Mutating a nanobody against a GRAM domain-containing protein

The target was a GRAM domain-containing protein from Eubacteriales, and the sequence used may be a single domain of it.

Target sequence: MKKNLFIVSFCYHGLLGGDIIADDNAITYKTGKLTIPANLRNLEMKYTDIAGITEDRALFLPAVTIHMRSGESYKFVVFFARKRFCELLRSHGVM

Starting nanobody: QVQLQESGGGLVQAGGSLRLSCAASGRTFSSLNMGWFRQAPGKEREFVATIISFNGRAYYTDSVKGRFTISRDNAKNTVYLQMNSLKPDDTAVYYCAANDGGVFGYKDQEDYDYWGQGTQVTVSS

The two are predicted to dock like this:
């Protein structure tokens, strides 16, 4: 049972499947897809660098947008356990 | 479907000021990240400023910090660029741009989904 692993799709000119892994300091999106820039294939988002989140939809799929303090944002479809994903972020001070 | 229309460009003396406006039509202006780019003759289009819909925070390219201010009025579906202390190097066509989802890095043209037609700003010495 992987409480810290979330199956997601990154909304980057389409949906790019991968995983988000949460640890004590960050969430990290990882994908094996080579059709995405190298800096986004292993995307670390430290909790202290996250300005907040927005829950919304990509078409009819549940999604979360991660807003970085530096101004970037990243949108992920969270196929399972979006509520638990958002609660995990809130437990680390992300609102 | 968003349409963007710039206005407020013109000819101004160095040291002067101009305010550009970008009116947006279509859906959900308040959720759009809005930005300004500029393109001088013979050069690539470059990032100038952006304002983030999530928290209203603004980001600027270094050469305009302290001189330019981006702001938005969600009631009027309009973003503004106040340009003070203008220099001849600021001469360019200024483009309004918008992004409404996905990856948004704000500095790259490829991050913006919608573009205006541009408005000319000419700063004479």
């Amino acid at each position: 049972m992987k409480k810290n692993l979330f199956i997601v799709s990154f909304c980057y000119h389409g949906l790019l499947g991968g995983d988000i892994i949460a640890d004590d300091n960050a969430i990290t999106y990882k994908t094996g897809k080579l059709t995405i820039p190298a800096n986004l294939r292993n995307l670390e988002m430290k909790y202290t660098d996250i300005a907040g989140i927005t829950e919304d939809r990509a078409l009819f799929l549940p999604a979360v947008t991660i807003h970085m303090r530096s101004g970037e944002s990243y949108k992920f479809v969270v196929f399972f356990a979006r509520k638990r994903f958002c609660e995990l972020l809130r437990s680390h001070g992300v609102m | 479907q968003v349409q963007l229309q710039e206005s407020g460009g013109g000819l101004v003396q160095a040291g002067g000021s101009l305010r550009l406006s970008c009116a947006a039509s279509g859906r959900t202006f308040s959720s759009l990240n809005m930005g300004w780019f500029r393109q001088a003759p013979g050069k690539e289009r470059e990032f100038v400023a952006t304002i983030i819909s999530f928290n209203g925070r603004a980001y600027y390219t270094d050469s305009v910090k302290g001189r330019f201010t981006i702001s938005r009025d969600n009631a009027k579906n309009t973003v503004y660029l106040q340009m003070n202390s203008l220099k001849p190097d600021d001469t360019a066509v200024y483009y309004c741009a918008a992004n409404d989802g996905g990856v948004f890095g704000y500095k790259d043209q490829e991050d913006y989904d919608y573009w205006g037609q541009g408005t000319q700003v000419t700063v004479s010495s």

The site lay mainly on β-strands and their adjoining loops. The nanobody's CDR2 set F54 against target A51, G52 and H67, and Y59 against the target's R69–G71 turn. In CDR3, V103 packed on target F10, Y12 and Y74, the backbones of V103 and F104 paired with target C11 and S73, and Y106 reached the same turn as Y59. Numbering runs sequentially along each chain and follows no antibody scheme.

All structures and binding effects here came from a prediction model, so they are presumably sensible estimates, but none was measured. Each round mutated the baseline, meaning the best nanobody up to that point.

Round 1. F54M with Y106K made predicted binding much weaker. The model could not place this variant with confidence, so there were no new contacts to inspect. Two aromatic rings had given way to flexible chains, one over target A51, G52 and H67 and the other by target S70 and G71, and either change could have been responsible.

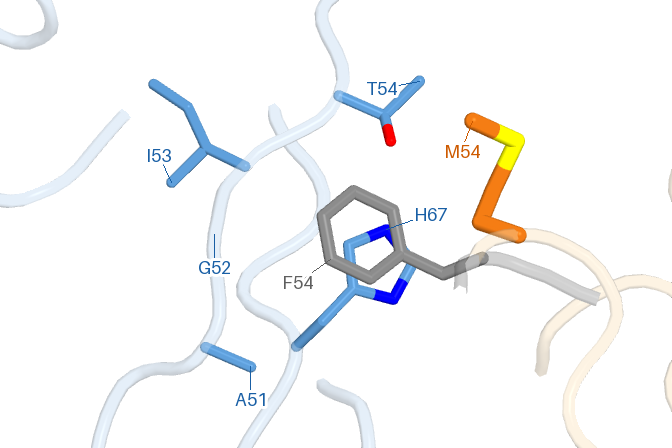
F54M near target A51, G52, T54 and H67, with the variant laid onto the earlier design's pose; in the close-ups the old side chain is gray, the new one orange and the target's residues blue. In every panel, a dashed line is a polar contact in that particular model; only those that persist from model to model count as bonds in the text.

Round 2. F54W and G105R gave much stronger predicted binding and became the baseline. W54 kept the phenylalanine's contacts and also reached target T54, plausibly because the small target residues A51 and G52 leave room for a broad ring. R105 packed against target E72, which the glycine had only grazed, bringing a positive charge near an acidic side chain. The two contributions could not be separated.

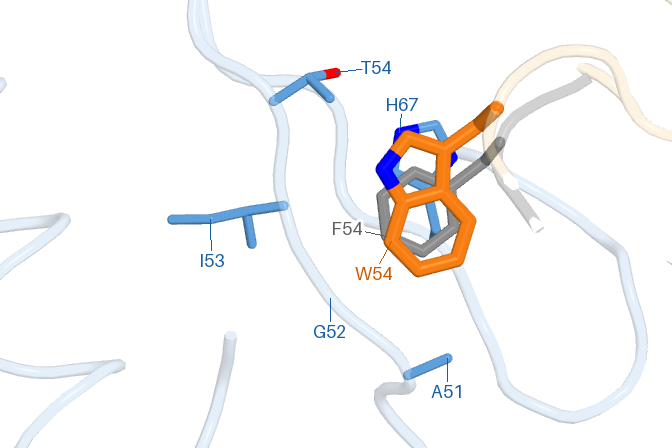
F54W with target A51, G52, T54 and H67.

Round 3. With W54F and R105Y, predicted binding was far weaker. No reliable pose emerged, and both the tryptophan's wider footprint and the charge beside target E72 were gone. Since the starting nanobody had docked with F54, the tyrosine was the likelier suspect.

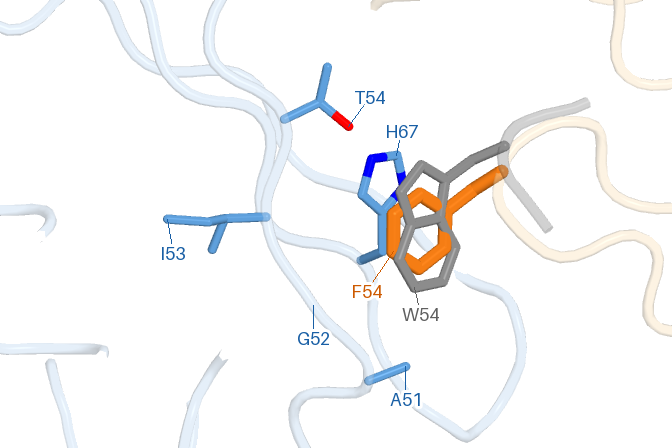
W54F beside target A51, G52, T54 and H67.

Round 4. Pairing F104I with R105Y also left predicted binding much weaker. Again the docking was too uncertain to read. F104 had bonded to target S73 through its backbone, which isoleucine could in principle do too, so suspicion fell once more on losing the arginine.

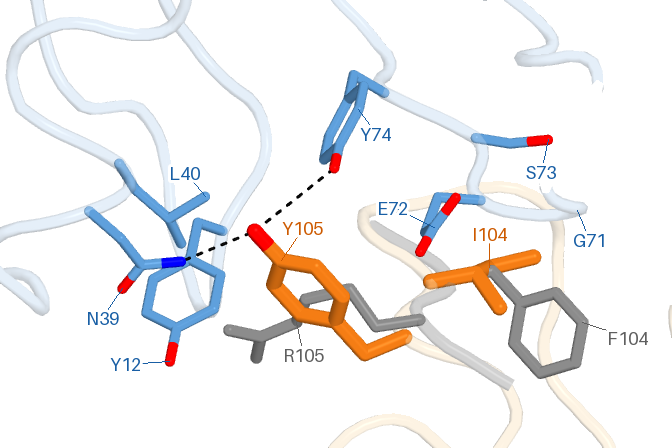
R105Y and F104I near target Y12, L40, E72, S73 and Y74.

Round 5. W54Y plus R105Y weakened predicted binding sharply. The model found no convincing placement, although position 54 remained aromatic. R105Y had now given this result with three different partners, suggesting that a neutral ring was a poor substitute beside target E72.

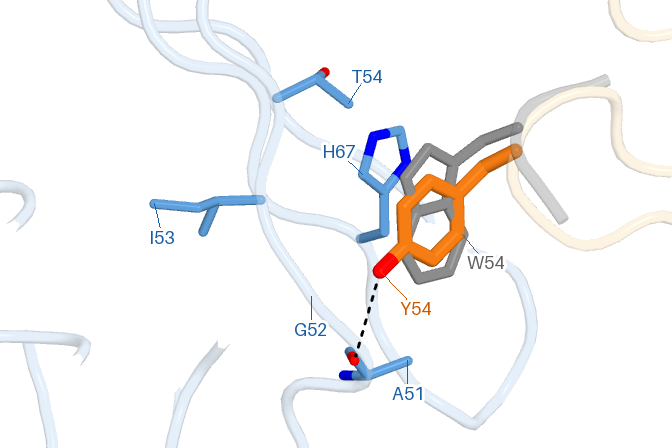
W54Y against target A51, G52, T54 and H67.

Round 6. Predicted binding was far weaker with R105K and Y106Q. K105 still packed on target E72, and Q106 hydrogen-bonded to the target backbone at both S70 and E72, but nanobody V103 lost its backbone bond to target C11. Keeping the charge and adding a hydrogen bond were not enough, perhaps because the loop sat differently.

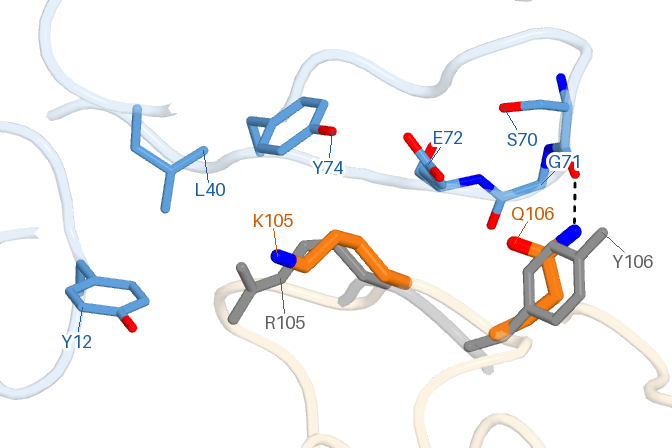
Y106Q and R105K with target S70, G71, E72 and Y74.

Round 7. F104I together with R105I produced much weaker predicted binding. This variant had no trustworthy pose either. A short, branched hydrocarbon at 105 offers neither reach nor charge toward target E72, which may explain the result, while F104I had still been seen only alongside loss of the arginine.

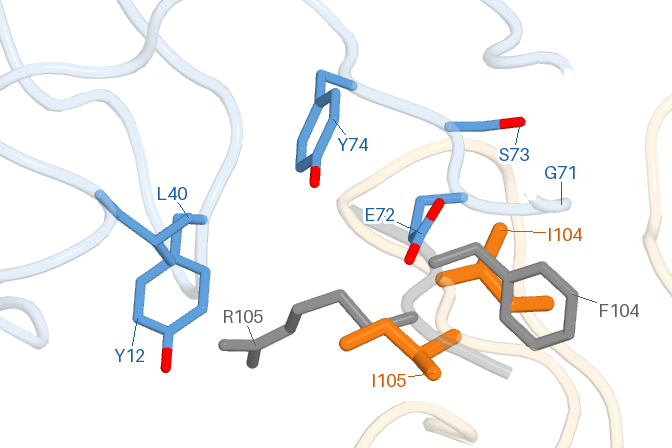
R105I and F104I near target L40, E72, S73 and Y74.

Round 8. Y59R and G102T made predicted binding weaker. R59 bonded to the backbone of target R69 and S70 but gave up the tyrosine's packing on the turn. T102 packed on target C11 and paired its backbone with target K75, while nanobody V103 and Y106 lost their bonds to target C11 and S70. The new contacts apparently came at the expense of established ones.

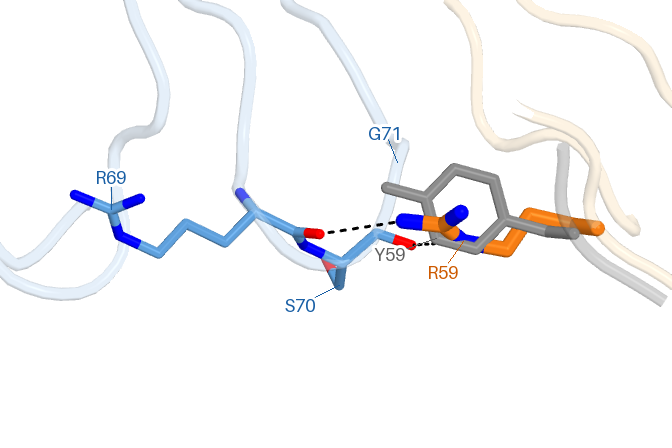
Y59R at target R69, S70 and G71.

Round 9. The combination of Y59S and Y106F was weaker in predicted binding. The short S59 hardly reached target S70, and F106 kept its packing on target G71 and E72 but, lacking a hydroxyl, lost the bond to S70. Nanobody R57 took over the bond to the target R69 backbone, which did not appear to make up for the missing ring at 59.

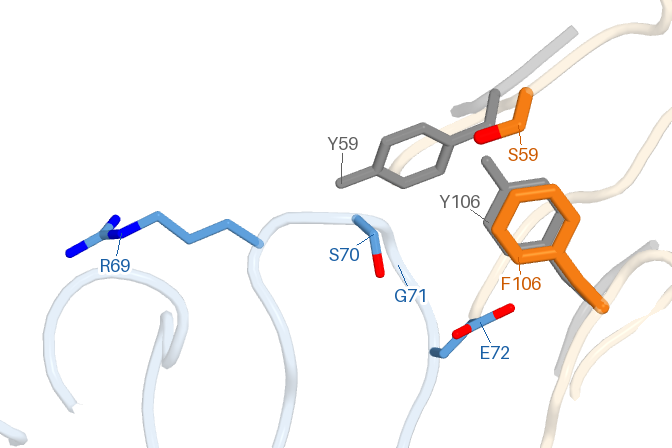
Y106F and Y59S along target R69, S70, G71 and E72.

Round 10. G102Y with V103Y left predicted binding far weaker. Y102 paired its backbone with target K75. Y103 stayed on target F10 and Y12 and gained a hydrogen bond to target H13, but lost target Y74 and the backbone bond to C11. Two adjacent large rings probably kept the loop from settling as before.

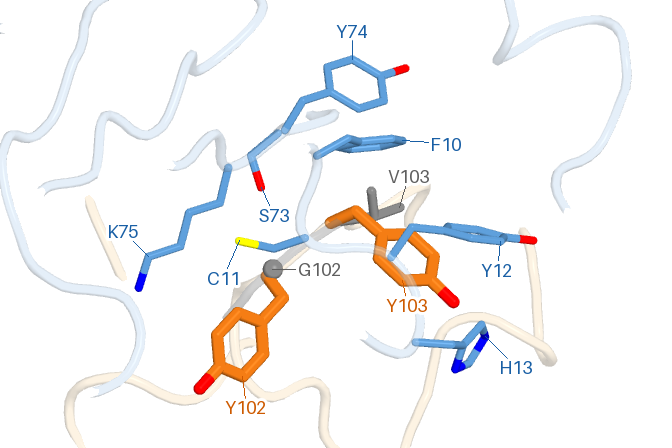
V103Y and G102Y among target F10, C11, Y12, H13, Y74 and K75.

Round 11. G102S and F104L gave much weaker predicted binding. L104 preserved the backbone bond to target S73, and S102 gained one to target K75, but nanobody V103 again lost its bond to target C11. All three replacements of G102 had shown this exchange, hinting that the loop relied on glycine's backbone freedom.

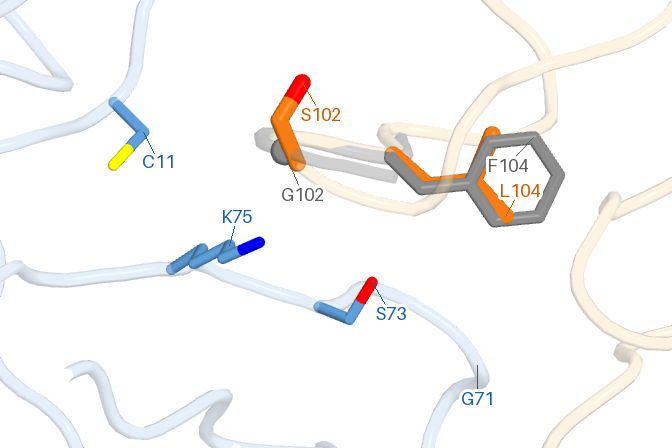
G102S and F104L beside target C11, S73 and K75.

Round 12. V103S with Y106P made predicted binding stronger, and both were carried forward. S103 gave up packing on target Y12 but kept F10, Y74 and the backbone pairing with C11, and its hydroxyl bonded to the target backbone at C11 and K75. P106 retained packing on target G71 and E72 without the bond to S70. Nanobody R105 and D111 now both hydrogen-bonded to target Y12, and R105 reached target L40. A small polar side chain seemed to suit the exposed backbone, and proline may have steadied the loop, though neither was tested alone.

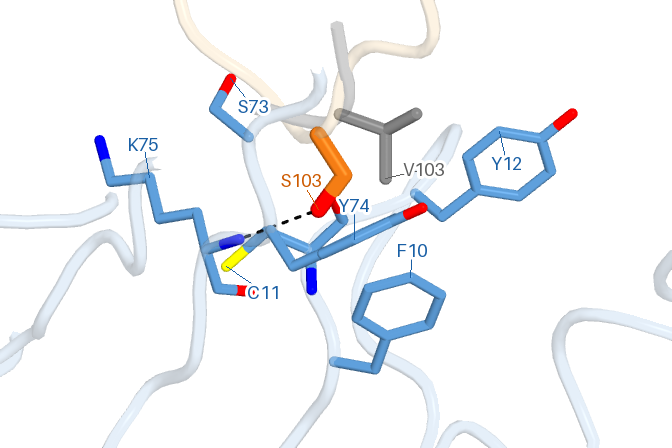
V103S with target F10, C11, Y12, Y74 and K75.

Round 13. Predicted binding became weaker with S103Y and R105N. Y103 packed widely on target F10, Y12, L40 and Y74 but lost the hydrogen bonds to C11 and K75. N105 bonded to target E72 without reaching Y12, L40 or Y74, and nanobody D111 also let go of Y12. The added aromatic packing apparently could not replace this polar network.

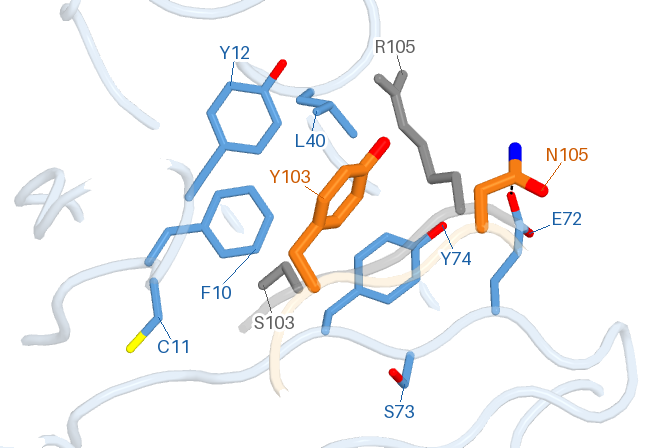
S103Y and R105N among target F10, Y12, L40, E72 and Y74.

Round 14. G101M and F104I strengthened predicted binding and formed the new baseline. Where glycine had only brushed target K75, the long, nonpolar M101 lay against the rings of target Y12 and H13. I104 kept the backbone bond to target S73 and added packing there. The gain came even though nanobody Y59 lost its bond to target R69, and S103 lost its Y74 contact and backbone pairing with C11, so that pairing was not indispensable. Nor was isoleucine at 104 necessarily harmful, with R105 in place.

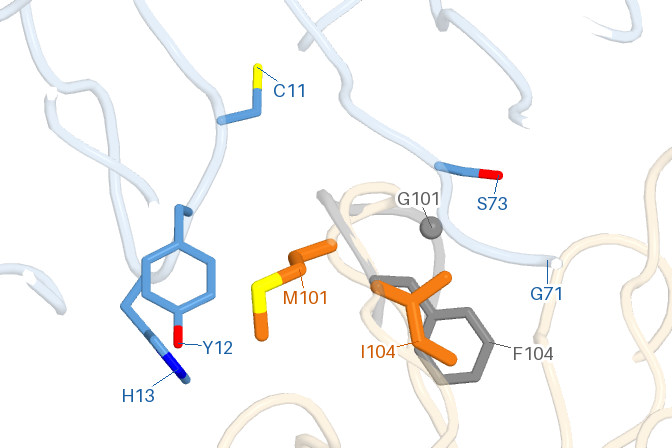
F104I and G101M with target Y12, H13 and S73.

Round 15. Y59R combined with G102D gave weaker predicted binding. R59 again traded packing on target S70 and G71 for hydrogen bonding, here to the R69 backbone, and D102 merely skimmed target C11. Nanobody S103 recovered its pairing with C11 and D113 bonded to target H13, but M101 came away from Y12 and H13, possibly displaced by the change next door.

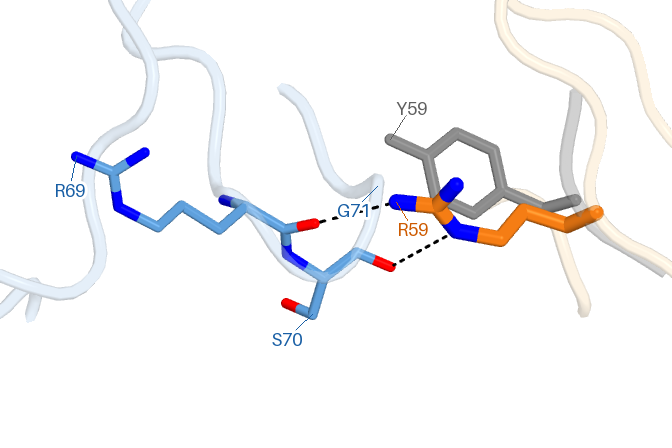
Y59R beside target R69, S70 and G71.

Round 16. With Y59I and I104R, predicted binding was much weaker. I59 made only glancing contact with target S70 and G71, and R104 kept the backbone bond to target S73 but not the packing. Nanobody I52, R57 and D113 picked up contacts with target G71, R69 and H13, respectively. The lost packing may have mattered, but the contacts did not fully explain so large a drop.

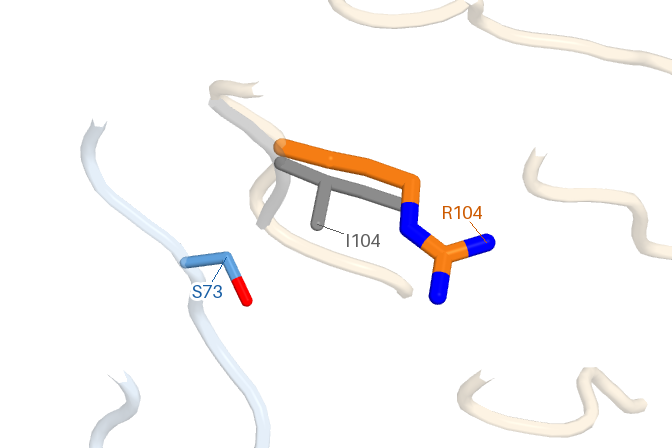
I104R next to target S73.

Round 17. S103N and E110V made predicted binding far weaker. N103 still touched target F10 but lost both bonds to the target backbone at C11 and K75, and V110 lost the backbone bond to target H13. Nanobody Y59 regained its bond to target R69, but M101 and D111 lost contacts with target Y12, and R105 lost a bond it had been making to target N39. Either mutation could have unsettled CDR3.

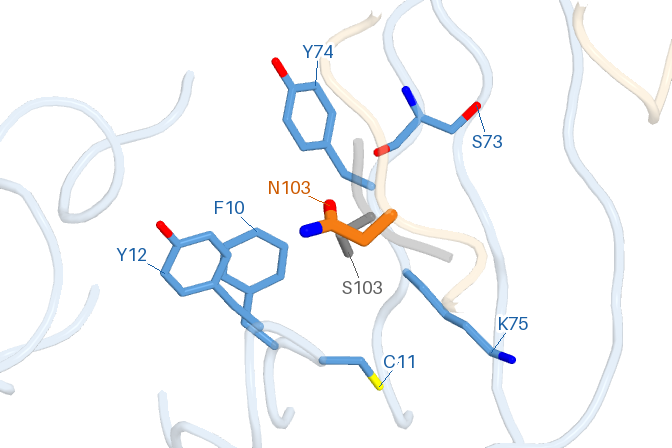
S103N among target F10, C11, Y12, Y74 and K75.

The best design was the one from round 14, carrying F54W, G101M, V103S, F104I, G105R and Y106P. Its interface was confidently modelled, and its predicted binding was much stronger than that of the starting nanobody.

Final nanobody: QVQLQESGGGLVQAGGSLRLSCAASGRTFSSLNMGWFRQAPGKEREFVATIISWNGRAYYTDSVKGRFTISRDNAKNTVYLQMNSLKPDDTAVYYCAANDMGSIRPKDQEDYDYWGQGTQVTVSS

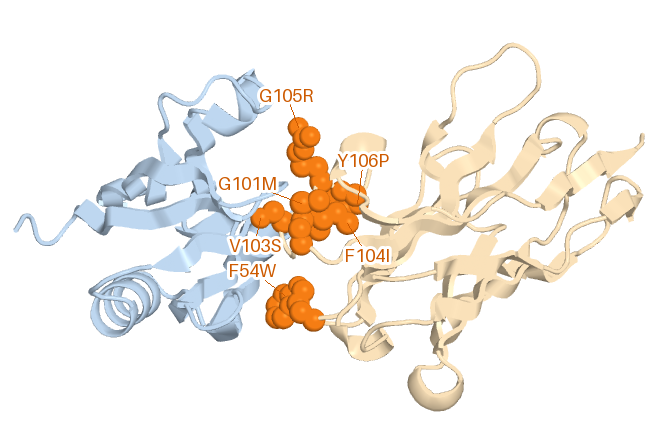
The whole final complex, with the target pale blue, the nanobody pale orange and the side chains that differ from the start shown as orange spheres.

Because mutations came in pairs, the preferences at single positions are inferences. In CDR2, the predictions favored a broad aromatic at 54 over target A51, G52 and H67, and tyrosine at 59 against target S70 and G71. In CDR3, they favored methionine at 101 on target Y12 and H13, glycine at 102, and a small hydroxyl at 103 for the target backbone at C11 and K75. Position 104 paired its backbone with target S73 and accepted isoleucine, while proline at 106 covered target G71 and E72. The most consistent preference was for arginine at 105, which packed on target L40, E72 and Y74 and bonded to Y12 and N39. Nanobody E110 and D111 completed the interface at target H13 and Y12.

The predictions argued against replacing Y59, G102 or R105, even with lysine in the last case, and against tyrosine or asparagine at 103. They also gave little reason to pursue an extra hydrogen bond when it cost packing or disturbed the rest of CDR3.